The target is an HTH cro/C1-type domain-containing protein from Bacillaceae.

Target sequence: MEDIIYIEIGKLIKKTRLLRNLTQQELSESINITRASIANIERGSQKISLYTLYQVAESLDVSPKSLLPEVEVLTKSQKNLNTDLDNLKERLTLKELEWVYQIKKKTENEGGLKDENKKEDRTES

Starting binder sequence: SNEKKKEIKELKEIRKELIKVDDELYEKLADKNISEKEKEEIIEKSDFVDYILTLIRFLIKEIKAEL

Predicted structure:
């Protein structure tokens, strides 16, 4: 599947950028594209052009080849994606779609929401 | 059908919310004062959100193909 290639390229770009201790903003400025474009490229939702791939490689001081996945990685990633997508579709054949709403954090059955992801406020004394 | 169009609309709204979460995580990573442990935790959350966004994108594509 063509999309898996760009997903894996995006992962390699993200990993390499983080190893170089660069933010998305810093990388985007070095090659004159938006931070949002870097985010979409790293997610694999925007298909990076060969030109932009070479610009990224130059900015990260790596060979463009190091930003290309091996075929074995693509095969494994495609298999894992298919499995996870099948599991998600099984839940969506259920009438309630509760799994999707949990991701959105719009579930209605919480009488007292505990926001643990924000500041971990156990310090109310 | 209208049911499939409703499903697509709901998935697109989830995608919008997750993109906002992802942008917040990227803003946290731009803070040079965070510890390496905090950075690793944020990266893990970012990788998870990116993967869920990928699954949603493919699911929308599959539902559209059924229309």
């Amino acid at each position: 599947m063509e999309d898996i290639i760009y997903i894996e390229i995006g992962k390699l770009i993200k990993k390499t950028r983080l190893l170089r201790n660069l933010t998305q903003q810093e990388l985007s400025e070095s090659i004159n594209i938006t931070r949002a474009s870097i985010a979409n490229i790293e997610r694999g939702s925007q298909k990076i052009s060969l030109y932009t791939l070479y610009q990224v490689a130059e900015s990260l001081d790596v060979s463009p080849k190091s930003l290309l996945p091996e075929v074995e990685v693509l095969t494994k990633s495609q298999k894992n994606l298919n499995t996870d997508l099948d599991n998600l579709k099984e839940r969506l054949t259920l009438k309630e779609l509760e799994w999707v709403y949990q991701i959105k954090k719009k579930t209605e059955n919480e009488g007292g929401l505990k926001d643990e992801n924000k500041k971990e406020d156990r310090t109310e004394s | 059908s209208n049911e499939k169009k409703k499903e697509i609309k709901e998935l697109k709204e989830i995608r919008k919310e997750l993109i906002k979460v992802d942008d917040e995580l990227y803003e946290k990573l731009a803070d040079k004062n965070i510890s390496e442990k905090e950075k690793e935790e944020i990266i893990e959350k970012s990788d998870f959100v990116d993967y869920i966004l990928t699954l949603i994108r493919f699911l929308i594509k599959e539902i559209k193909a059924e229309l």

All structures and effects on binding described here are computed predictions, not laboratory measurements.

## Ser46, Ile52 and Arg57

The starting binder is the first incumbent, the design to beat. Its Ser46 hydrogen-bonds to target Lys14, Ile52 rests on target Ile103, and Arg57 touches target Ser45 and bonds to the Gly44 backbone. What follows from Ser46 to Ile, Ile52 to Leu and Arg57 to Lys?

The variant underperforms badly in silico. No reliable binding position emerges, so no substitution can be singled out.

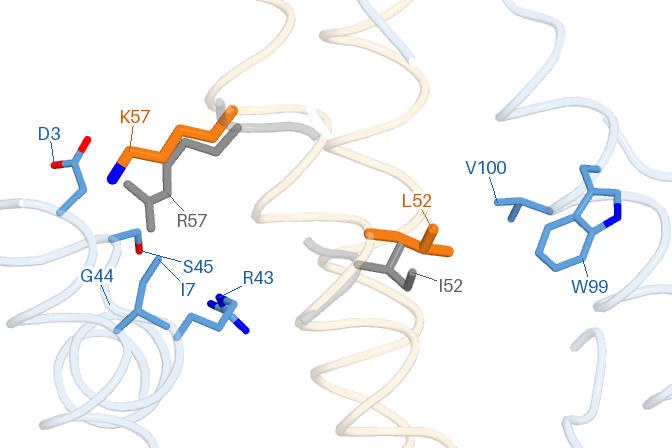
Arg57 to Lys and Ile52 to Leu near target Arg43, Gly44, Ser45 and Trp99, with old side chains gray, new ones orange and target residues blue. Only one of the repeated predictions is pictured each time, with dashes for its possible hydrogen bonds; the text goes by what most predictions agree on, which may be fewer bonds.

## Three aromatic rings

Binder Asp23 forms a salt bridge with target Arg35, while Ser46 and Arg57 hydrogen-bond to target Lys14 and Gly44. How do Asp23 to Trp, Ser46 to Trp and Arg57 to Tyr fare?

The calculation disfavors them. The rings lie against target Arg35, Gln24 and Ser45, respectively, and the binder shifts. Their packing may not repay the lost polar bonds.

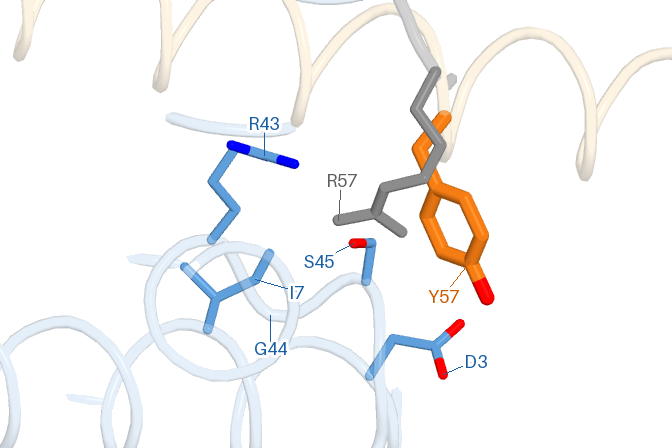
Arg57 to Tyr near target Arg43, Gly44 and Ser45.

## An isomer at 43

Ile43, on the binder's second helix, packs against target Leu18. Does Ile43 to Leu matter?

It is predicted to weaken binding. Leucine still meets target Leu18, and binder Ile14 gains target Leu97, so the contacts do not explain the decline. Isoleucine's branching may simply fit better.

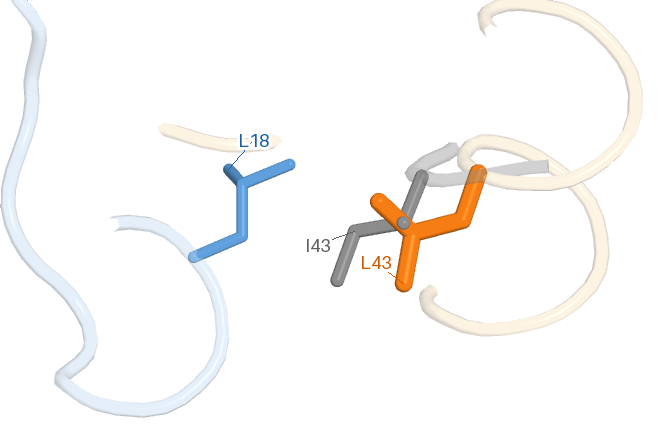
Ile43 to Leu beside target Leu18.

## Along the second helix

Binder Ile43 touches target Leu18, Ser46 bonds to target Lys14, and Leu55 sits against target Leu81 and Asp84. What comes of Ile43 to Glu, Ser46 to Asn and Leu55 to Pro?

This variant underperforms in silico. Asn46 keeps the hydrogen bond and Pro55 meets target Asp84, Leu85 and Leu88, but Glu43 finds no lasting partner. Lost hydrophobic packing and proline's tendency to disrupt helices are both plausible causes.

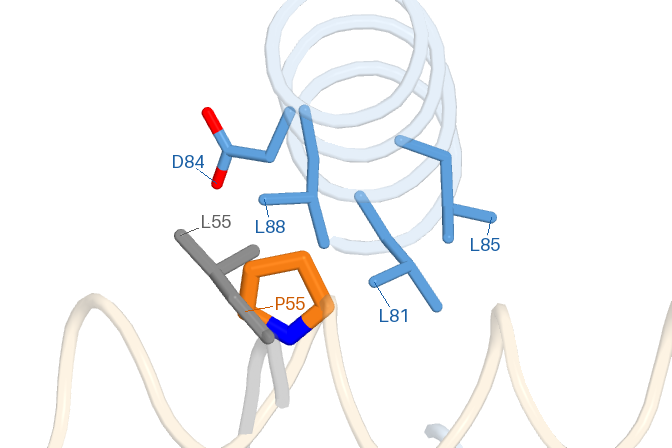
Leu55 to Pro near target Leu81, Asp84, Leu85 and Leu88.

## Three charged residues

Binder Asp22 and Glu62 form salt bridges with target Arg43 and Lys89, and Lys39 hydrogen-bonds to target Asn21. What happens with Asp22 to Glu, Lys39 to Gln and Glu62 to Gln?

Binding is predicted to weaken. Glu22 keeps its bridge, but both glutamines only graze the target, and binder Asp50 stops packing on target Arg43. Binder Glu66 takes over the pairing with Lys89, so the cost may lie nearer Asn21 or Arg43.

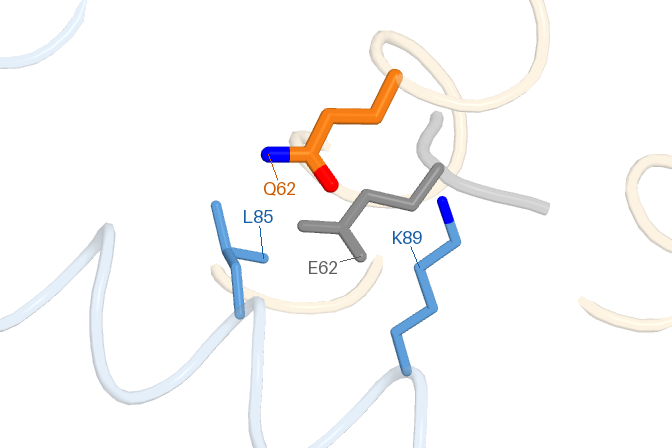
Glu62 to Gln near target Leu85 and Lys89.

## Leu18, Asp50 and Lys61

Binder Leu18 brushes target Ile103, Asp50 bridges target Lys14 and Arg43, and Lys61 pairs with target Asp3. How does the design respond to Leu18 to Met, Asp50 to Asn and Lys61 to Val?

The set is disfavored by the calculation. Met18 and Val61 hold no steady contact, and Asn50 only skims Lys14 and Arg43. Removing charges that complement the target probably accounts for the result.

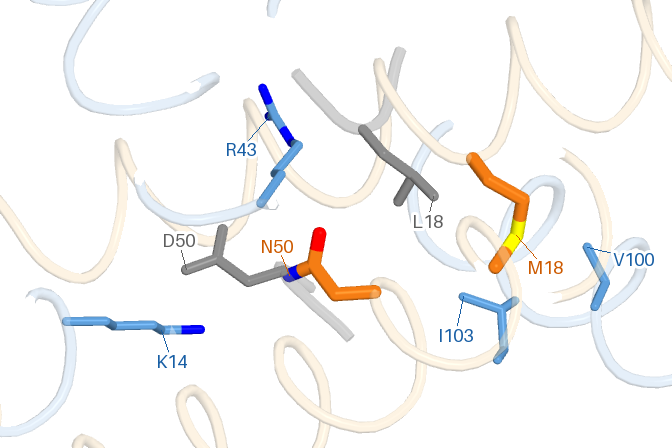
Asp50 to Asn and Leu18 to Met with target Lys14, Arg43, Val100 and Ile103.

## A ring at 47

Binder Asp47 forms a salt bridge with target Lys14. What does Asp47 to Phe do?

It outperforms the incumbent in silico and is carried forward. The ring packs on target Lys14, Lys15 and Leu18, and the backbone of binder Ser46 gains a hydrogen bond to Lys14. Lysine has a long hydrocarbon stem, so this charged patch can plausibly reward a hydrophobic partner, especially with binder Asp50 still answering the charge.

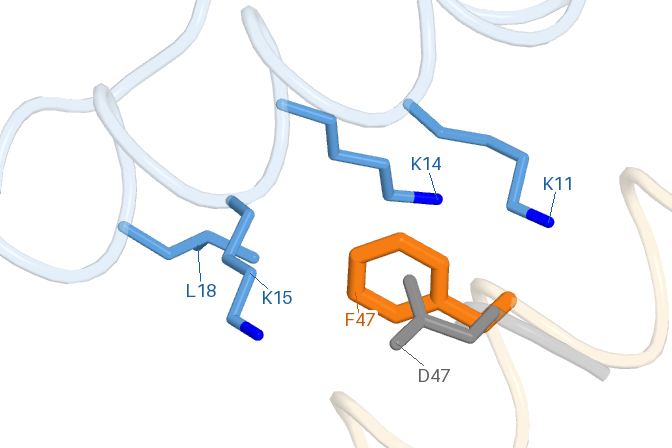
Asp47 to Phe near target Lys11, Lys14, Lys15 and Leu18.

## Phe48, Tyr51 and Leu59

Binder Phe48 grazes target Ile103, Tyr51 packs against and hydrogen-bonds to target Asp84, and Leu59 touches target Leu88, Lys89 and Leu92. What is the effect of Phe48 to Tyr, Tyr51 to His and Leu59 to Trp?

The calculation favors this variant, and all three substitutions stay. Tyr48 has no stable contact here, His51 preserves the Asp84 interactions, and Trp59 adds target Leu85 to the old partners. Broader coverage of these leucines may help, though tryptophan's share is not isolated.

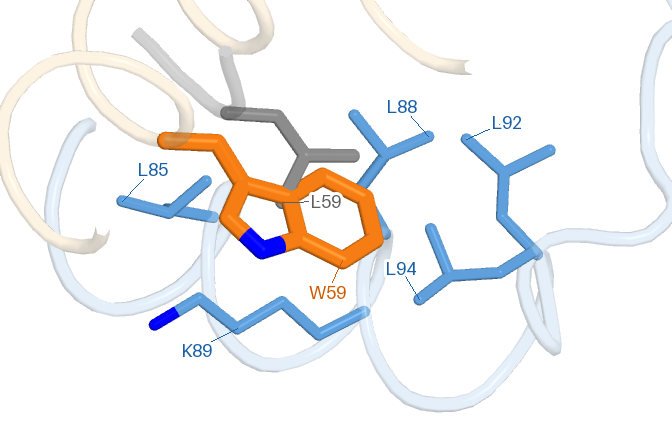
Leu59 to Trp near target Leu85, Leu88, Lys89 and Leu92.

## Ile14, Ile43 and Asp50

Ile14, on the binder's first helix, touches target Val100. Ile43 meets target Leu18, and Asp50 pairs with target Lys14 while resting on Arg43. Where do Ile14 to Arg, Ile43 to Trp and Asp50 to Gln lead?

They are predicted to be severely damaging. The binder shifts, with Arg14 on target Leu97, Trp43 on target Leu18 and Leu19, and Gln50 hydrogen-bonding to target Lys14 and the Glu42 backbone. Added bulk at hydrophobic sites and the lost salt bridge may both contribute.

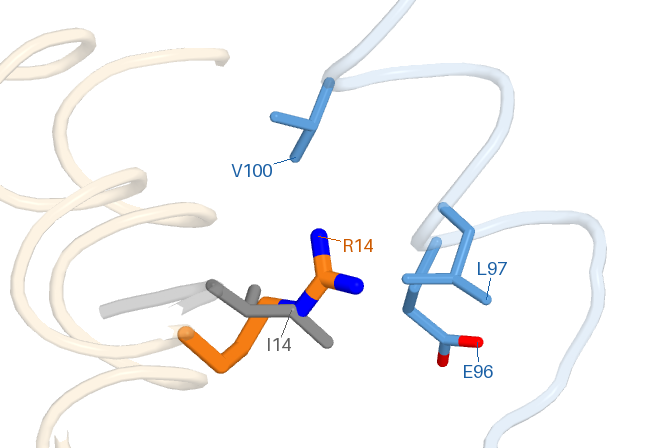
Ile14 to Arg near target Glu96, Leu97 and Val100.

## Ile42, Asp50 and Trp59

Binder Ile42 has no regular partner, Asp50 engages target Lys14 and Arg43, and Trp59 covers target Leu85, Leu88, Lys89 and Leu92. How do Ile42 to Val, Asp50 to Glu and Trp59 to Ile compare?

Together they underperform in silico. Val42 remains unengaged and Glu50 keeps the Lys14 bridge, but Ile59 misses Leu92. Binder Ser46 also loses its backbone bond to Lys14, and Leu53 leaves target Arg43. The longer acid, the smaller hydrophobe, or both may fit less well.

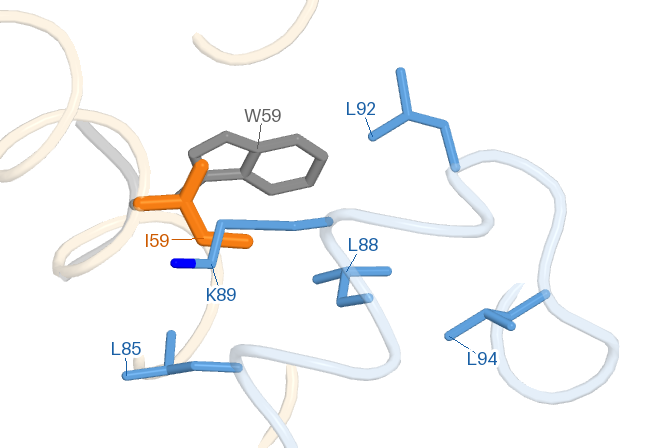
Trp59 to Ile near target Leu85, Leu88, Lys89 and Leu92.

## Leu11, Lys39 and Trp59

Binder Leu11 makes no lasting contact, Lys39 bonds to target Asn21, and Trp59 reaches from target Leu85 to Leu92. What about Leu11 to Tyr, Lys39 to Leu and Trp59 to Phe?

The calculation strongly disfavors them. The binder moves, Tyr11 brushes target Leu88, Leu39 loses touch, and Phe59 retains only target Leu88 and Lys89. Losing a hydrogen bond and hydrophobic coverage together may loosen the fit.

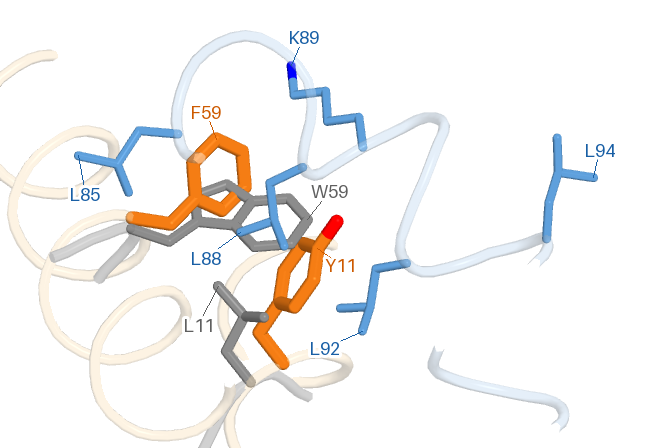
Trp59 to Phe and Leu11 to Tyr near target Leu85, Leu88, Lys89 and Leu92.

## A shorter acid at 44

Binder Glu44 has no steady target partner. Does Glu44 to Asp make a difference?

It is predicted to be tolerated, with no clear gain, so the incumbent stands. Aspartate is equally unengaged and keeps the charge, which likely explains the tie.

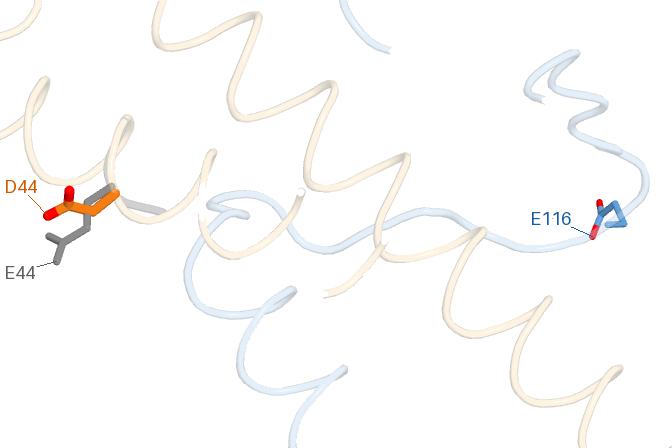
Glu44 to Asp with target Glu116.

## Asp22, Leu53 and Glu62

Binder Asp22 pairs with target Arg43, Leu53 packs against that arginine, and Glu62 pairs with target Lys89. What results from Asp22 to Gln, Leu53 to Thr and Glu62 to Val?

Predicted binding is about unchanged, and the variant is not kept. Both salt bridges disappear and the new side chains make only glancing contact. Meanwhile, binder Tyr26 gains target Lys14 and Phe47 gains target Lys11. Either these contacts compensate or the bridges contribute little.

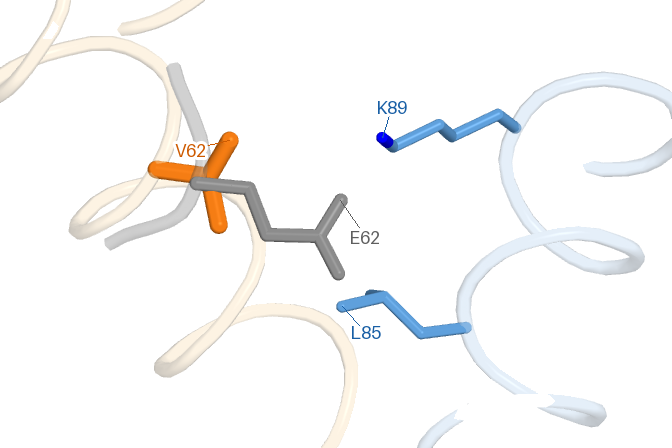
Glu62 to Val near target Leu85 and Lys89.

## Lys39, Lys45 and Phe58

Binder Lys39 bonds to target Asn21, Lys45 grazes target Thr107, and Phe58 lies against target Asp3, Ile7 and Leu81. How do Lys39 to Arg, Lys45 to Arg and Phe58 to Leu perform?

They are predicted to strengthen binding, and this variant becomes the incumbent. Arg39 bonds to both Asn21 and the backbone of target Leu18. Arg45 packs on target Lys106 despite their like charges. Leu58 gives up Ile7, while binder Arg57 gains bonds to target Asp3 and the Gly44 backbone. The extra polar bonds may explain the advantage, but no single substitution can be credited.

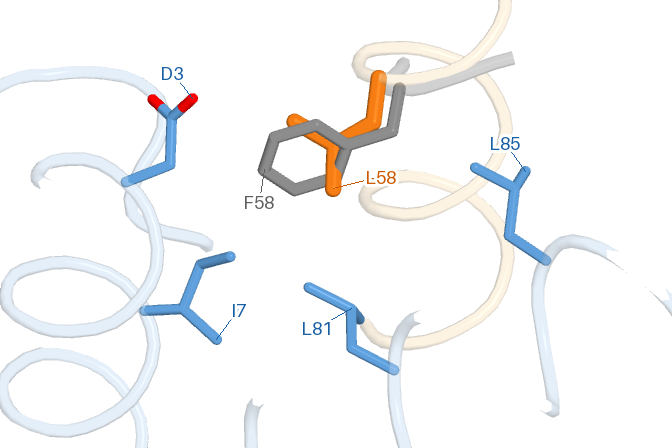
Phe58 to Leu near target Asp3, Ile7, Leu81 and Leu85.

## Leu53, Leu55 and Ile56

Binder Leu53 touches target Arg43, Leu55 nestles among target Leu81, Asp84, Leu85 and Leu88, and Ile56 skims Leu88. What happens with Leu53 to Val, Leu55 to Val and Ile56 to Asn?

The combination underperforms in silico. Val53 keeps Arg43, but Val55 no longer reaches Leu81 and Asn56 has no stable partner. Thinner hydrophobic packing against the target's leucines is a likely cause.

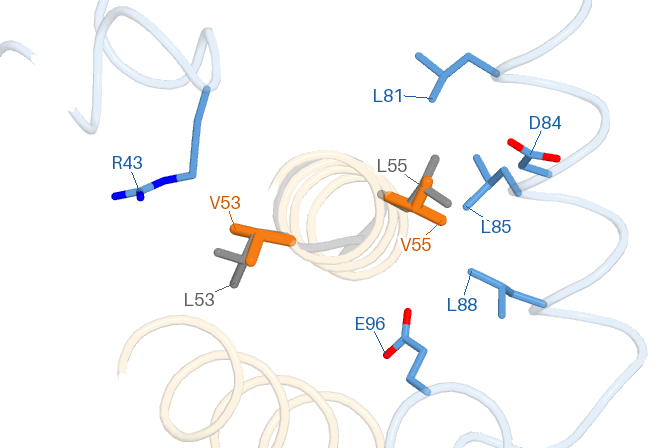
Leu55 to Val and Leu53 to Val with target Arg43, Leu81, Asp84, Leu85 and Leu88.

## Leu53 alone

In the incumbent, Leu53 still rests on target Arg43. What does Leu53 to Val do by itself?

The calculation is essentially indifferent, and leucine stays. Valine maintains the Arg43 contact, which suggests that the preceding variant's decline comes from position 55, position 56 or both.

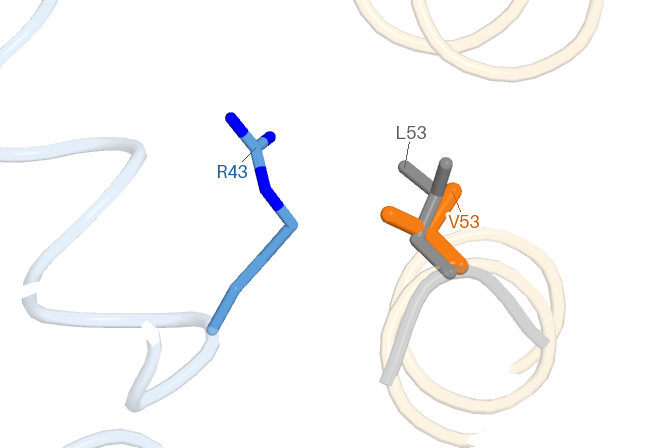
Leu53 to Val beside target Arg43.

## An acid at 26

Tyr26, on the binder's first helix, packs against target Gln24 and Arg35. How does Tyr26 to Glu fare?

It is predicted to be advantageous and is adopted. The glutamate keeps Gln24 and forms a salt bridge with target Arg17. That pairing apparently outweighs both the nearby negative charge of target Glu42 and the loss of binder Lys32's bridge to the target's own Glu26.

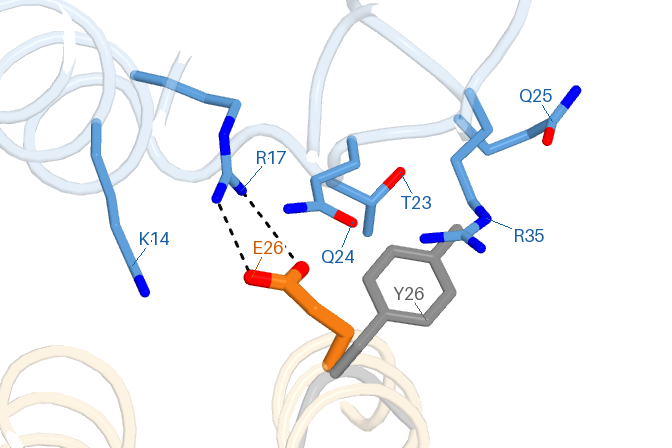
Tyr26 to Glu near target Arg17, Gln24 and Arg35.

## The resulting binder

This last variant is the best overall and far outperforms the starting design in silico, with a confidently predicted interface. It carries Tyr26 to Glu, Lys39 to Arg, Lys45 to Arg, Asp47 to Phe, Phe48 to Tyr, Tyr51 to His, Phe58 to Leu and Leu59 to Trp.

Final binder sequence: SNEKKKEIKELKEIRKELIKVDDELEEKLADKNISEKEREEIIERSFYVDHILTLIRLWIKEIKAEL

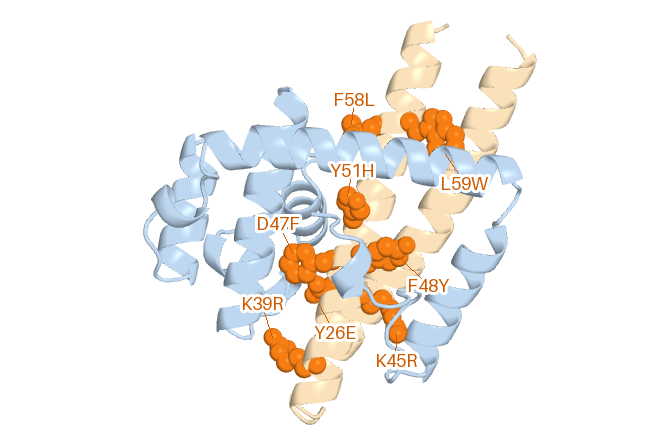
The final complex, with the target pale blue, the binder pale orange and the substituted side chains as orange spheres.

## What the predictions favor

The predictions favor hydrophobic coverage along the binder's second helix. Single substitutions support Ile43 against target Leu18 and Phe47 against target Lys14 and Lys15. Combined substitutions point to Leu55 and Trp59 over the target surface formed by Leu81, Leu85, Leu88 and Leu92.

Around this packing, they favor matched polar partners. Glu26, facing target Arg17, has the most direct support. Grouped results also suggest Asp50 between target Lys14 and Arg43, a small hydrogen-bonding Ser46 at Lys14, Arg39 at target Asn21, and Arg57 near target Asp3 and the Arg43 to Ser45 segment. Binder positions 44 and 53 tolerate conservative changes, and the salt bridges from 22 and 62 appear replaceable.

The changes to avoid, on this computed evidence, are replacing Ile43 or Asp50, shrinking Leu55 or Trp59, putting proline in the second helix, and trading the hydrogen bonds at 39, 46 and 57 for hydrophobic bulk. Except for Ile43 to Leu, these warnings rest on variants with several substitutions at once.